The site on this target, a transcriptional regulator from an unclassified Micromonospora, poses a mixed chemical problem. Greasy helical surface lies beside acidic side chains and proline-rich loops, so a binder must cover nonpolar groups without stranding polar ones. The structures and outcomes described here for a 77-residue minibinder are a model's predictions, plausible but untested by experiment.

Target sequence: MQARPSLKARQVAFSRFVRRALDDALMHRGWNQVTVLEKTGTKKSTLHRWLRGDWTEDPKAGQVLDFCDGLDIPPAAAFLILWPGKRDRSPMPGPPPMDPDVELVLRRLVDPKVTEQEKYHIRETLRALARRPGPPSQRAS

Starting binder: SPSSEEFSRELEAVADAIIDMLERLRPHMTDDEFVRFLRQLLRHLGDEEFRRELARVVRRRFPEGDEMYRLMMEVLQ

Predicted complex (target, then binder):
């Protein structure tokens, strides 16, 4: 059986994403909500609808892209919250190793707080996850 | 001595996973929104080596007439 998050779960998760983005903008840039609306071109009513989580038709991808672009944050996290897709479960309990690790790494790679040096390390972690289990090459100390 | 071949193979696996994500998200975007999404994603990834690898994986996974091929190559070339 495939599991999908409910509309309410997506509404709550997207509201939290938007709230976190606003909090980060205030904390790191000093941008209050008015400034965010100006920088993103987002309408006040749209932003409030996202925060309240009272939408029933999905947020428009273009508006979410405008919001993310104006805040200089990667859009993938927002899109995966809104449209997470499905993941087939194996017969064994427990997450498939590749999908959760890929999602985690993608979130870190698109995080604007991640430096280019950290992105390099993340890519090395993805390499390890993509290989079969086995002894790695000699490690640097 | 890590080999550049191991690095390239693992980078290819990451590119494959990203394309899997893009296919999952594709139905929720217009063509223009998908191109915008991809451009914004790549701006934050910022790696020319990765962009080349992504293009190589696109050429492997999709025939030239495929919509994903056309949209992704519009951004990656």
């Amino acid at each position: 059986m495939q599991a999908r998050p409910s509309l309410k779960a997506r509404q709550v998760a997207f509201s939290r994403f938007v709230r976190r983005a606003l909090d980060d903008a205030l904390m790191h840039r000093g941008w209050n909500q008015v400034t965010v609306l100006e920088k993103t071109g987002t309408k006040k009513s749209t932003l409030h609808r996202w925060l309240r989580g009272d939408w029933t038709e999905d947020p428009k991808a273009g508006q979410v892209l405008d919001f993310c672009d104006g805040l200089d944050i990667p859009p993938a996290a927002a899109f995966l919250i809104l449209w997470p897709g499905k993941r087939d479960r194996s017969p064994m309990p427990g997450p498939p190793p590749m999908d959760p690790d890929v999602e985690l790494v993608l979130r870190r790679l698109v995080d604007p707080k991640v430096t280019e040096q950290e992105k390099y390390h993340i890519r090395e972690t993805l390499r390890a996850l993509a290989r079969r289990p086995g002894p790695p090459s000699q490690r640097a100390s | 001595s890590p080999s550049s071949e191991e690095f390239s193979r693992e980078l290819e696996a990451v590119a494959d996973a990203i394309i899997d994500m893009l296919e999952r998200l594709r139905p929720h975007m217009t063509d223009d929104e998908f191109v915008r999404f991809l451009r914004q994603l790549l701006r934050h990834l910022g790696d020319e080596e990765f962009r080349r690898e992504l293009a190589r994986v696109v050429r492997r996974r999709f025939p030239e007439g495929d919509e994903m091929y056309r949209l992704m190559m519009e951004v990656l070339q």

Each variant is built on, and compared with, the working design, meaning the best so far. Every residue named below with a number under 50 is the binder's; all higher numbers belong to the target.

Q: Could R24E/H44F cost the binder some of its grip? Arg24, in the first helix, hydrogen-bonds to the Pro84 backbone and touches Gly85. His44, in the second, lies against Asp72, Ile73 and Pro74.

A: No, the predicted grip stays about as before, and the working design stands. The binder shifts, Glu24 bonds to the Lys86 backbone, and Phe44 only grazes Asp72. Trading one backbone bond for another may help explain the draw.

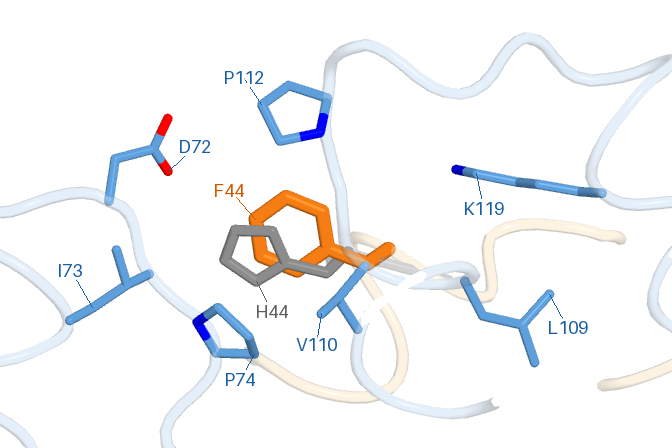
H44F near Asp72, Ile73 and Pro74, with the old side chain gray, the new one orange and target residues blue. The close-ups each come from a single predicted structure, whose polar contacts are dashed; the discussion ignores those that don't recur across predictions.

Q: Is D16H/M21D/L25F/E33D expected to keep, gain or lose binding? Asp16 has no steady partner, Met21 touches Leu80, and Leu25 meets Phe79, Leu80 and Trp83. In the second helix, Glu33 contacts Ala61, Gly62 and Leu65.

A: It is expected to gain, and becomes the working design. Asp21 hydrogen-bonds to Ser90, and both it and Phe25 reach Met92. Asp33 keeps Leu65 and a bond to the Gly62 backbone, while His16 remains unengaged. In the shifted pose, Val14, Ala17 and Ile18 settle on Pro91. Recruiting this loop probably helps, though no single substitution can claim the credit.

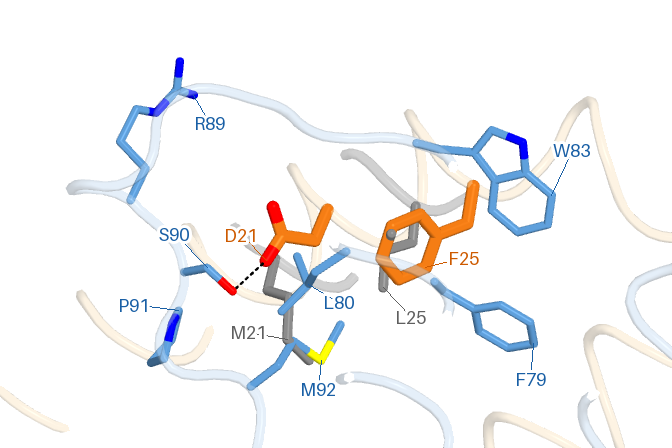
L25F and M21D beside Phe79, Leu80, Trp83, Ser90 and Met92.

Q: After D21I/R24L, does the binder attach better? Asp21 holds Ser90 and Met92, while Arg24 now bonds to the Trp83 backbone and rests on Pro84 and Gly85.

A: No, it is predicted to attach less well. Ile21 finds no steady partner, Leu24 retains only Pro84, and the first helix leaves Pro91. Neither new side chain can hydrogen-bond, which plausibly weakens the hold on the loop.

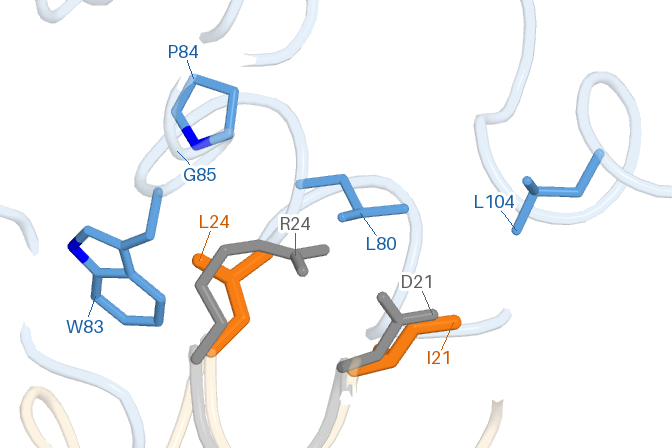
R24L and D21I near Leu80, Trp83 and Pro84, with the old binder laid onto the new pose.

Q: Which direction does binding move with D20N/D21N/R24Y/F37H? Asp20 has no steady contact, Asp21 and Arg24 bond to Ser90 and Trp83, and Phe37, in the second helix, covers Leu65, Pro75, Ala76, Phe79 and Met92.

A: Sharply downward in the prediction, with no reliable pose to inspect. A polar histidine may suit that greasy patch poorly, but the other substitutions could share the blame.

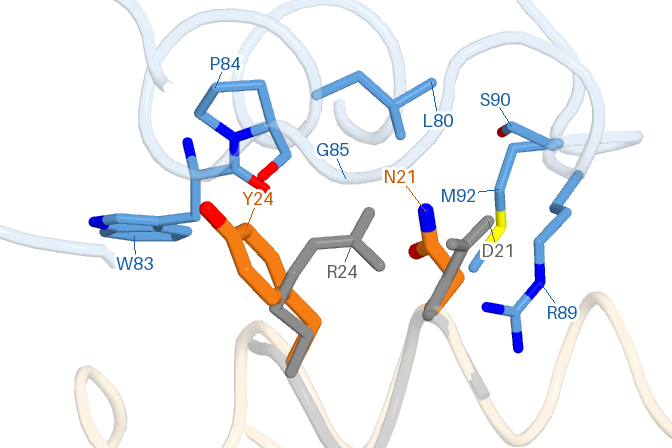
R24Y and D21N laid onto the earlier pose, near Trp83, Pro84 and Ser90.

Q: How does F25W/H28Y/D33L/Q40M affect the thermodynamic favourability of binding? Phe25 sits on Phe79, Leu80, Trp83 and Met92, and His28 hydrogen-bonds to Trp83. Asp33 bonds to Gly62, and Gln40 touches Pro75.

A: Computed favourability goes down. Trp25 adds Ala76 and a bond to the Trp83 backbone, Leu33 adds Ala61, and Met40 adds Leu65, Cys68 and Asp69. However, the hydrogen bonds from positions 28 and 33 vanish, along with the contacts to Pro91. The extra local packing apparently cannot repay those losses.

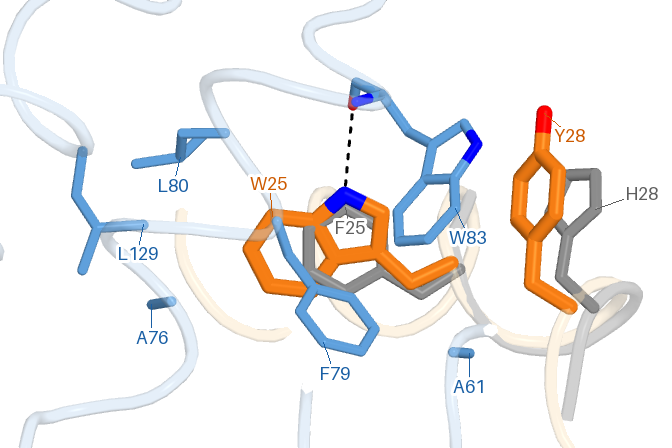
F25W and H28Y near Ala76, Phe79, Leu80 and Trp83, with the old binder overlaid on the new pose.

Q: Good or bad for binding: A17V/F37G? Ala17 touches Pro91, and Phe37 spans the nonpolar patch from Leu65 to Phe79.

A: Bad, as modelled. Gly37 merely brushes Leu65 and Pro75, Val17 has no steady contact, and the shifted binder loses Pro91 and the Ser90 bond. Glycine probably leaves a hollow, and it also tends to destabilise helices.

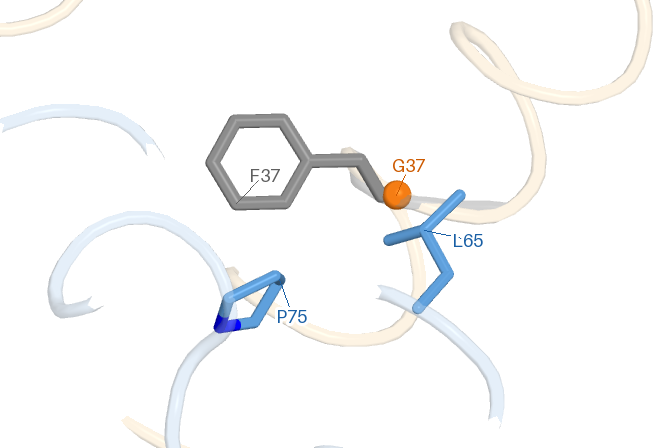
F37G beside Leu65 and Pro75, with the old binder placed on the new pose.

Q: Could F25K/R36Y/Q40G/H44F loosen the grip? Phe25 occupies the patch around Phe79, and Arg36 touches Leu65 and forms a salt bridge with Asp66. Gln40 and His44 meet Pro75 and Pro74, respectively.

A: Yes, the predicted grip loosens greatly, and no trustworthy pose emerges. Putting a charge on nonpolar surface while removing a salt bridge is a plausible cause.

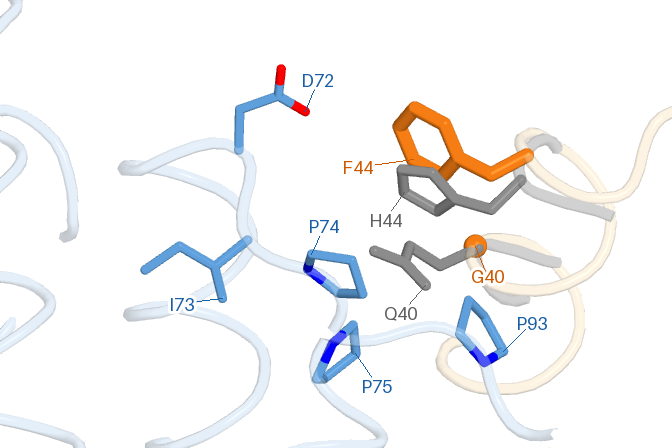
H44F and Q40G laid onto the earlier pose, near Asp72, Pro74 and Pro75.

Q: Should we expect D21Y/L22F/H28L/L41I to keep, gain or lose binding? Asp21 and His28 bond to Ser90 and Trp83. Leu22 and Leu41 both touch Met92, with Leu41 also reaching Pro93.

A: It is expected to lose a great deal, and its placement is uncertain. Two hydrogen-bonding side chains are replaced and bulkier rings may crowd the loop, but these effects cannot be separated.

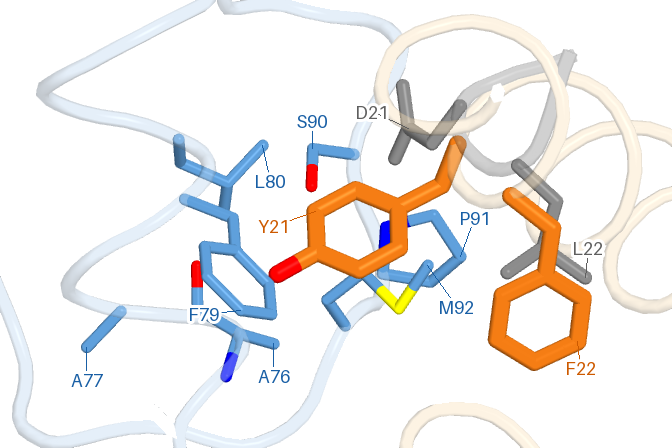
D21Y and L22F laid onto the earlier pose, near Leu80, Ser90 and Met92.

Q: Does I18W/F25V make the binder attach better? Ile18 lies on Pro91 and Met92, and Phe25 on Phe79, Leu80, Trp83 and Met92.

A: No, modelled attachment is weaker. Trp18 keeps its loop contacts and adds Pro93, while Leu45 loses that proline. Val25 reaches only Trp83, suggesting that it is too short to fill the space the ring leaves.

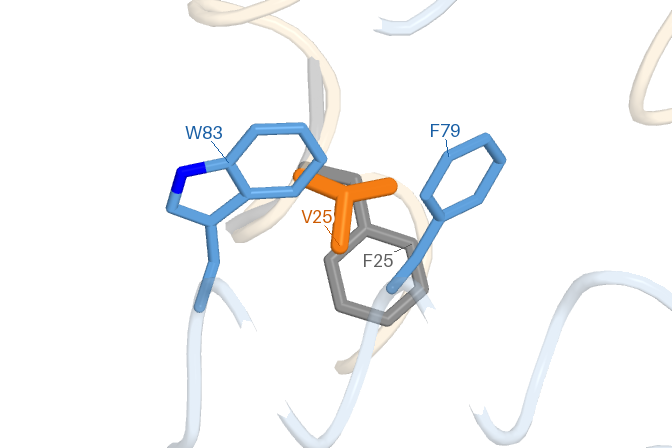
F25V beside Phe79 and Trp83, with the old binder overlaid on the new pose.

Q: Which way does binding move with R24G/F25W/R36K/F37L? Arg24 holds the Trp83 backbone, Arg36 pairs with Asp66, and the two phenylalanines flank Phe79.

A: Downward, by prediction. Lys36 preserves the salt bridge and Trp25 gains backbone bonds to Phe79 and Trp83, but Gly24 has no steady contact and Leu37 loses Ala76 and Met92. Although Asp21 finds Arg87, the binder slips off Pro91. Both Trp25 variants show that slip, hinting that the larger ring displaces the helix.

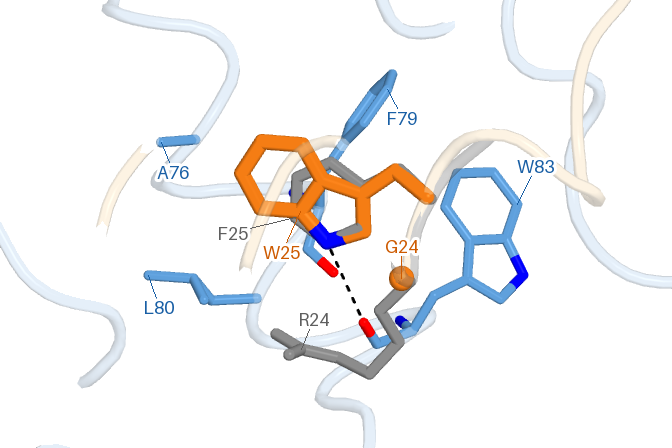
F25W and R24G near Ala76, Phe79 and Trp83, with the old binder laid onto the new pose.

Q: What does V14I/A17K/R24W/L41K do to the favourability of binding? Val14 and Ala17 rest on Pro91, Arg24 bonds to Trp83, and Leu41 touches Met92 and Pro93.

A: It goes down in the model. Trp24 keeps the backbone bond, but Ile14 moves to Glu103 and Leu104, and Lys17 and Lys41 form salt bridges with Glu103 and Asp101. These new pairings seem a poor exchange for the lost hold on Ser90 through Pro93.

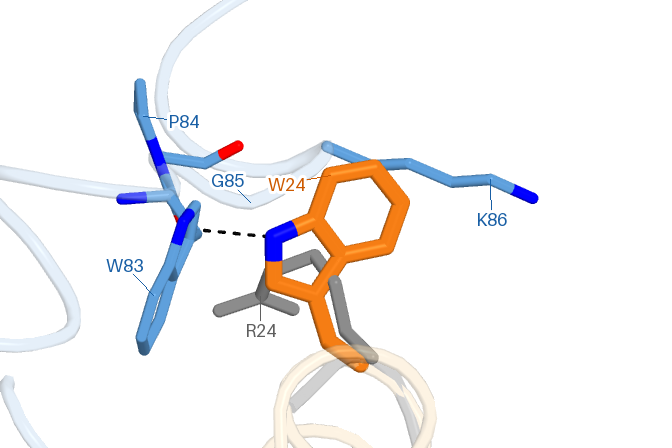
R24W near Trp83, Pro84 and Gly85, with the old binder placed on the new pose.

Q: Is A17L/L22S/D33N/F37L good or bad for binding? Ala17 meets Pro91, Leu22 meets Met92, Asp33 bonds to Gly62, and Phe37 covers the patch around Pro75.

A: Very bad, according to the prediction. Leu17 only skims Arg107, Ser22 has no steady partner, Asn33 loses the Gly62 bond, and Leu37 keeps just Pro75 and Phe79. The hold on the loop and on the helices seems to erode together.

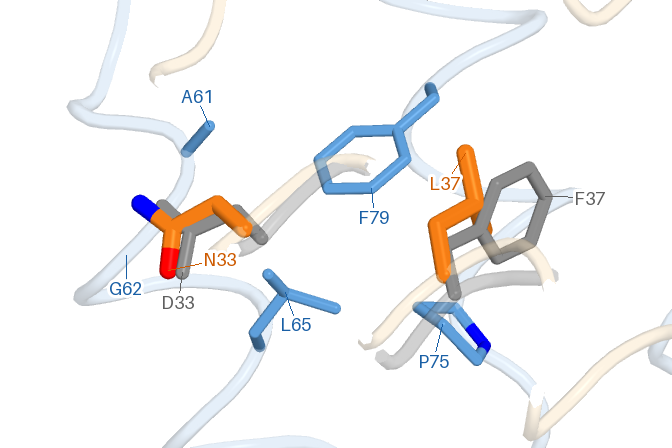
F37L and D33N near Gly62, Leu65, Pro75 and Phe79, with the old binder overlaid on the new pose.

Q: Could Q40M/H44F cost the binder some grip? Gln40 touches Pro75, and His44, one helical turn along, touches Pro74.

A: No, the predicted grip tightens, and this becomes the working design. Met40 lies across Cys68, Asp69 and Pro75, while Phe44 meets Ile73, Pro74 and Pro93. Both appear to extend nonpolar packing without disturbing the pose. Each has appeared in variants that brought no gain, so their surroundings probably matter.

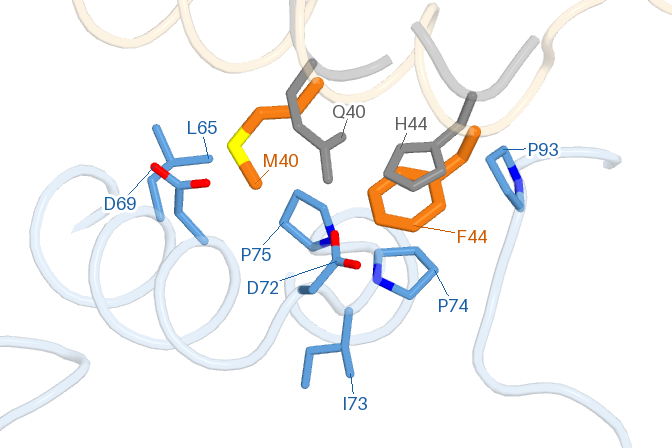
H44F and Q40M beside Asp69, Ile73, Pro74, Pro75 and Pro93.

Q: Is R24N/F25S likely to keep, gain or lose binding? Arg24 bonds to the Trp83 backbone, and Phe25 contacts Phe79, Leu80 and Trp83.

A: A loss is predicted. Asn24 bonds to the Pro84 backbone instead, Ser25 scarcely reaches Phe79 and Trp83, and the Pro91 contacts disappear. Serine is presumably too small and polar for this patch.

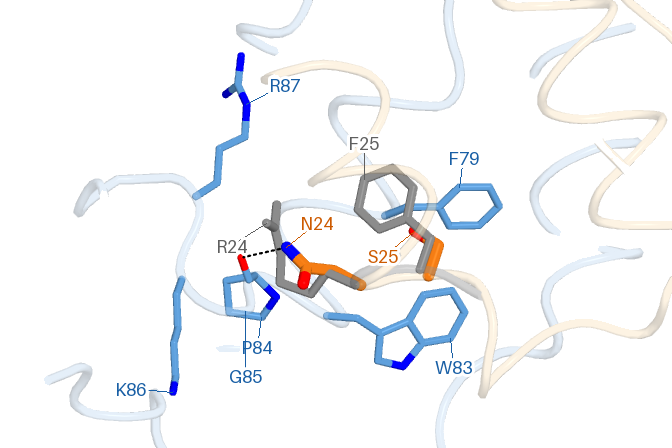
R24N and F25S near Phe79, Trp83 and Pro84, with the old binder laid onto the new pose.

Q: After L22R/R24Y/D33A/F44W, is attachment better than before? Leu22 touches Met92, Arg24 and Asp33 bond to the target's backbone, and Phe44 sits against Ile73, Pro74 and Pro93.

A: No, it is predicted to be far weaker. Without a dependable pose, the cause remains open, though a charge beside Met92 and the lost polar group at 33 are candidates.

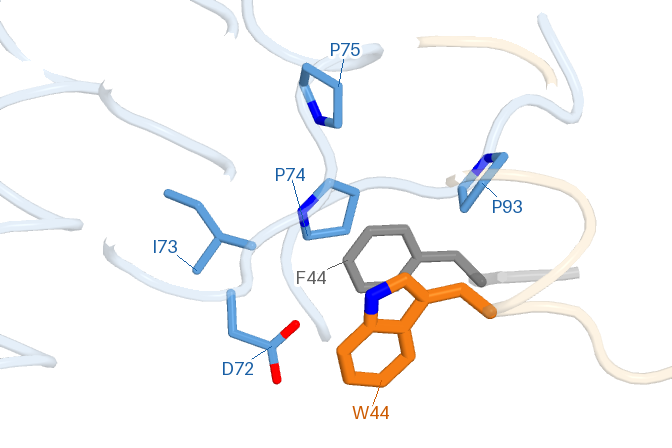
F44W laid onto the earlier pose, near Ile73, Pro74 and Pro93.

Q: Which direction does binding take with F25T/F44I? Phe25 rests on Phe79, Leu80 and Trp83, and Phe44 on Ile73, Pro74 and Pro93.

A: Steeply downward, as computed. Thr25 retains only Phe79, Ile44 only Pro74, and the binder shifts away from Pro91. These smaller, branched side chains probably cannot cover what the flat rings do.

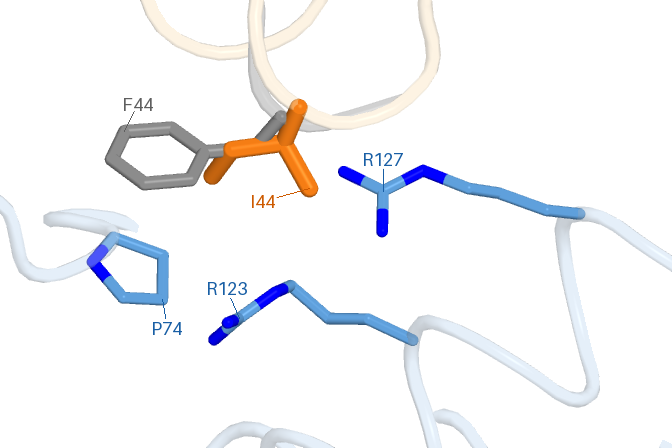
F44I near Pro74, with the old binder overlaid on the new pose.

The best design overall carries D16H/M21D/L25F/E33D together with Q40M/H44F. It is predicted to bind better than the starting binder, and its interface is modelled with confidence.

Final binder: SPSSEEFSRELEAVAHAIIDDLERFRPHMTDDDFVRFLRMLLRFLGDEEFRRELARVVRRRFPEGDEMYRLMMEVLQ

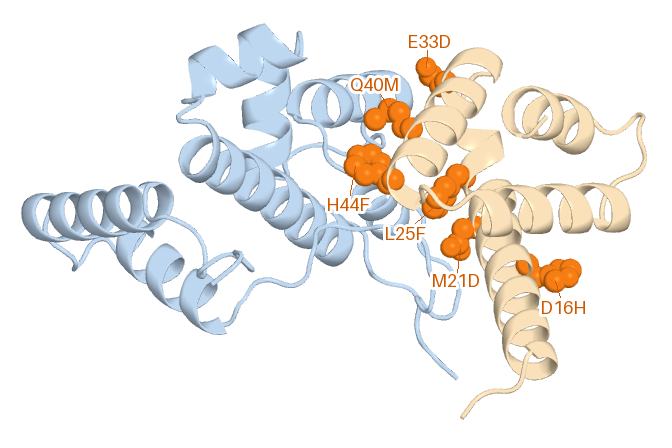
The whole final complex, with the target pale blue, the binder pale orange and the side chains that differ from the start as orange spheres.

The predictions favor a nonpolar centre, with Phe25 on the target's Phe79, Leu80 and Trp83, and Phe37 on Leu65, Pro75, Ala76 and Phe79. Met40 and Phe44 extend it toward Cys68, Ile73 and Pro74. They also favor holding the target's loop from Pro91 to Pro93 with aliphatic side chains at binder positions 14, 17, 18, 22, 41 and 45. Around the edge, Asp21, Arg24, His28 and Asp33 supply hydrogen bonds, while Arg36 and Arg43 pair with the target's Asp66 and Asp69.

Because substitutions always come in groups, these preferences are inferences. The predictions argue against shrinking the rings at 25 or 37, enlarging 25 to tryptophan, placing charges on the nonpolar contacts, or making the hydrogen-bonding edge greasy. Above all, they disfavor new contacts that come at the price of the hold on Pro91.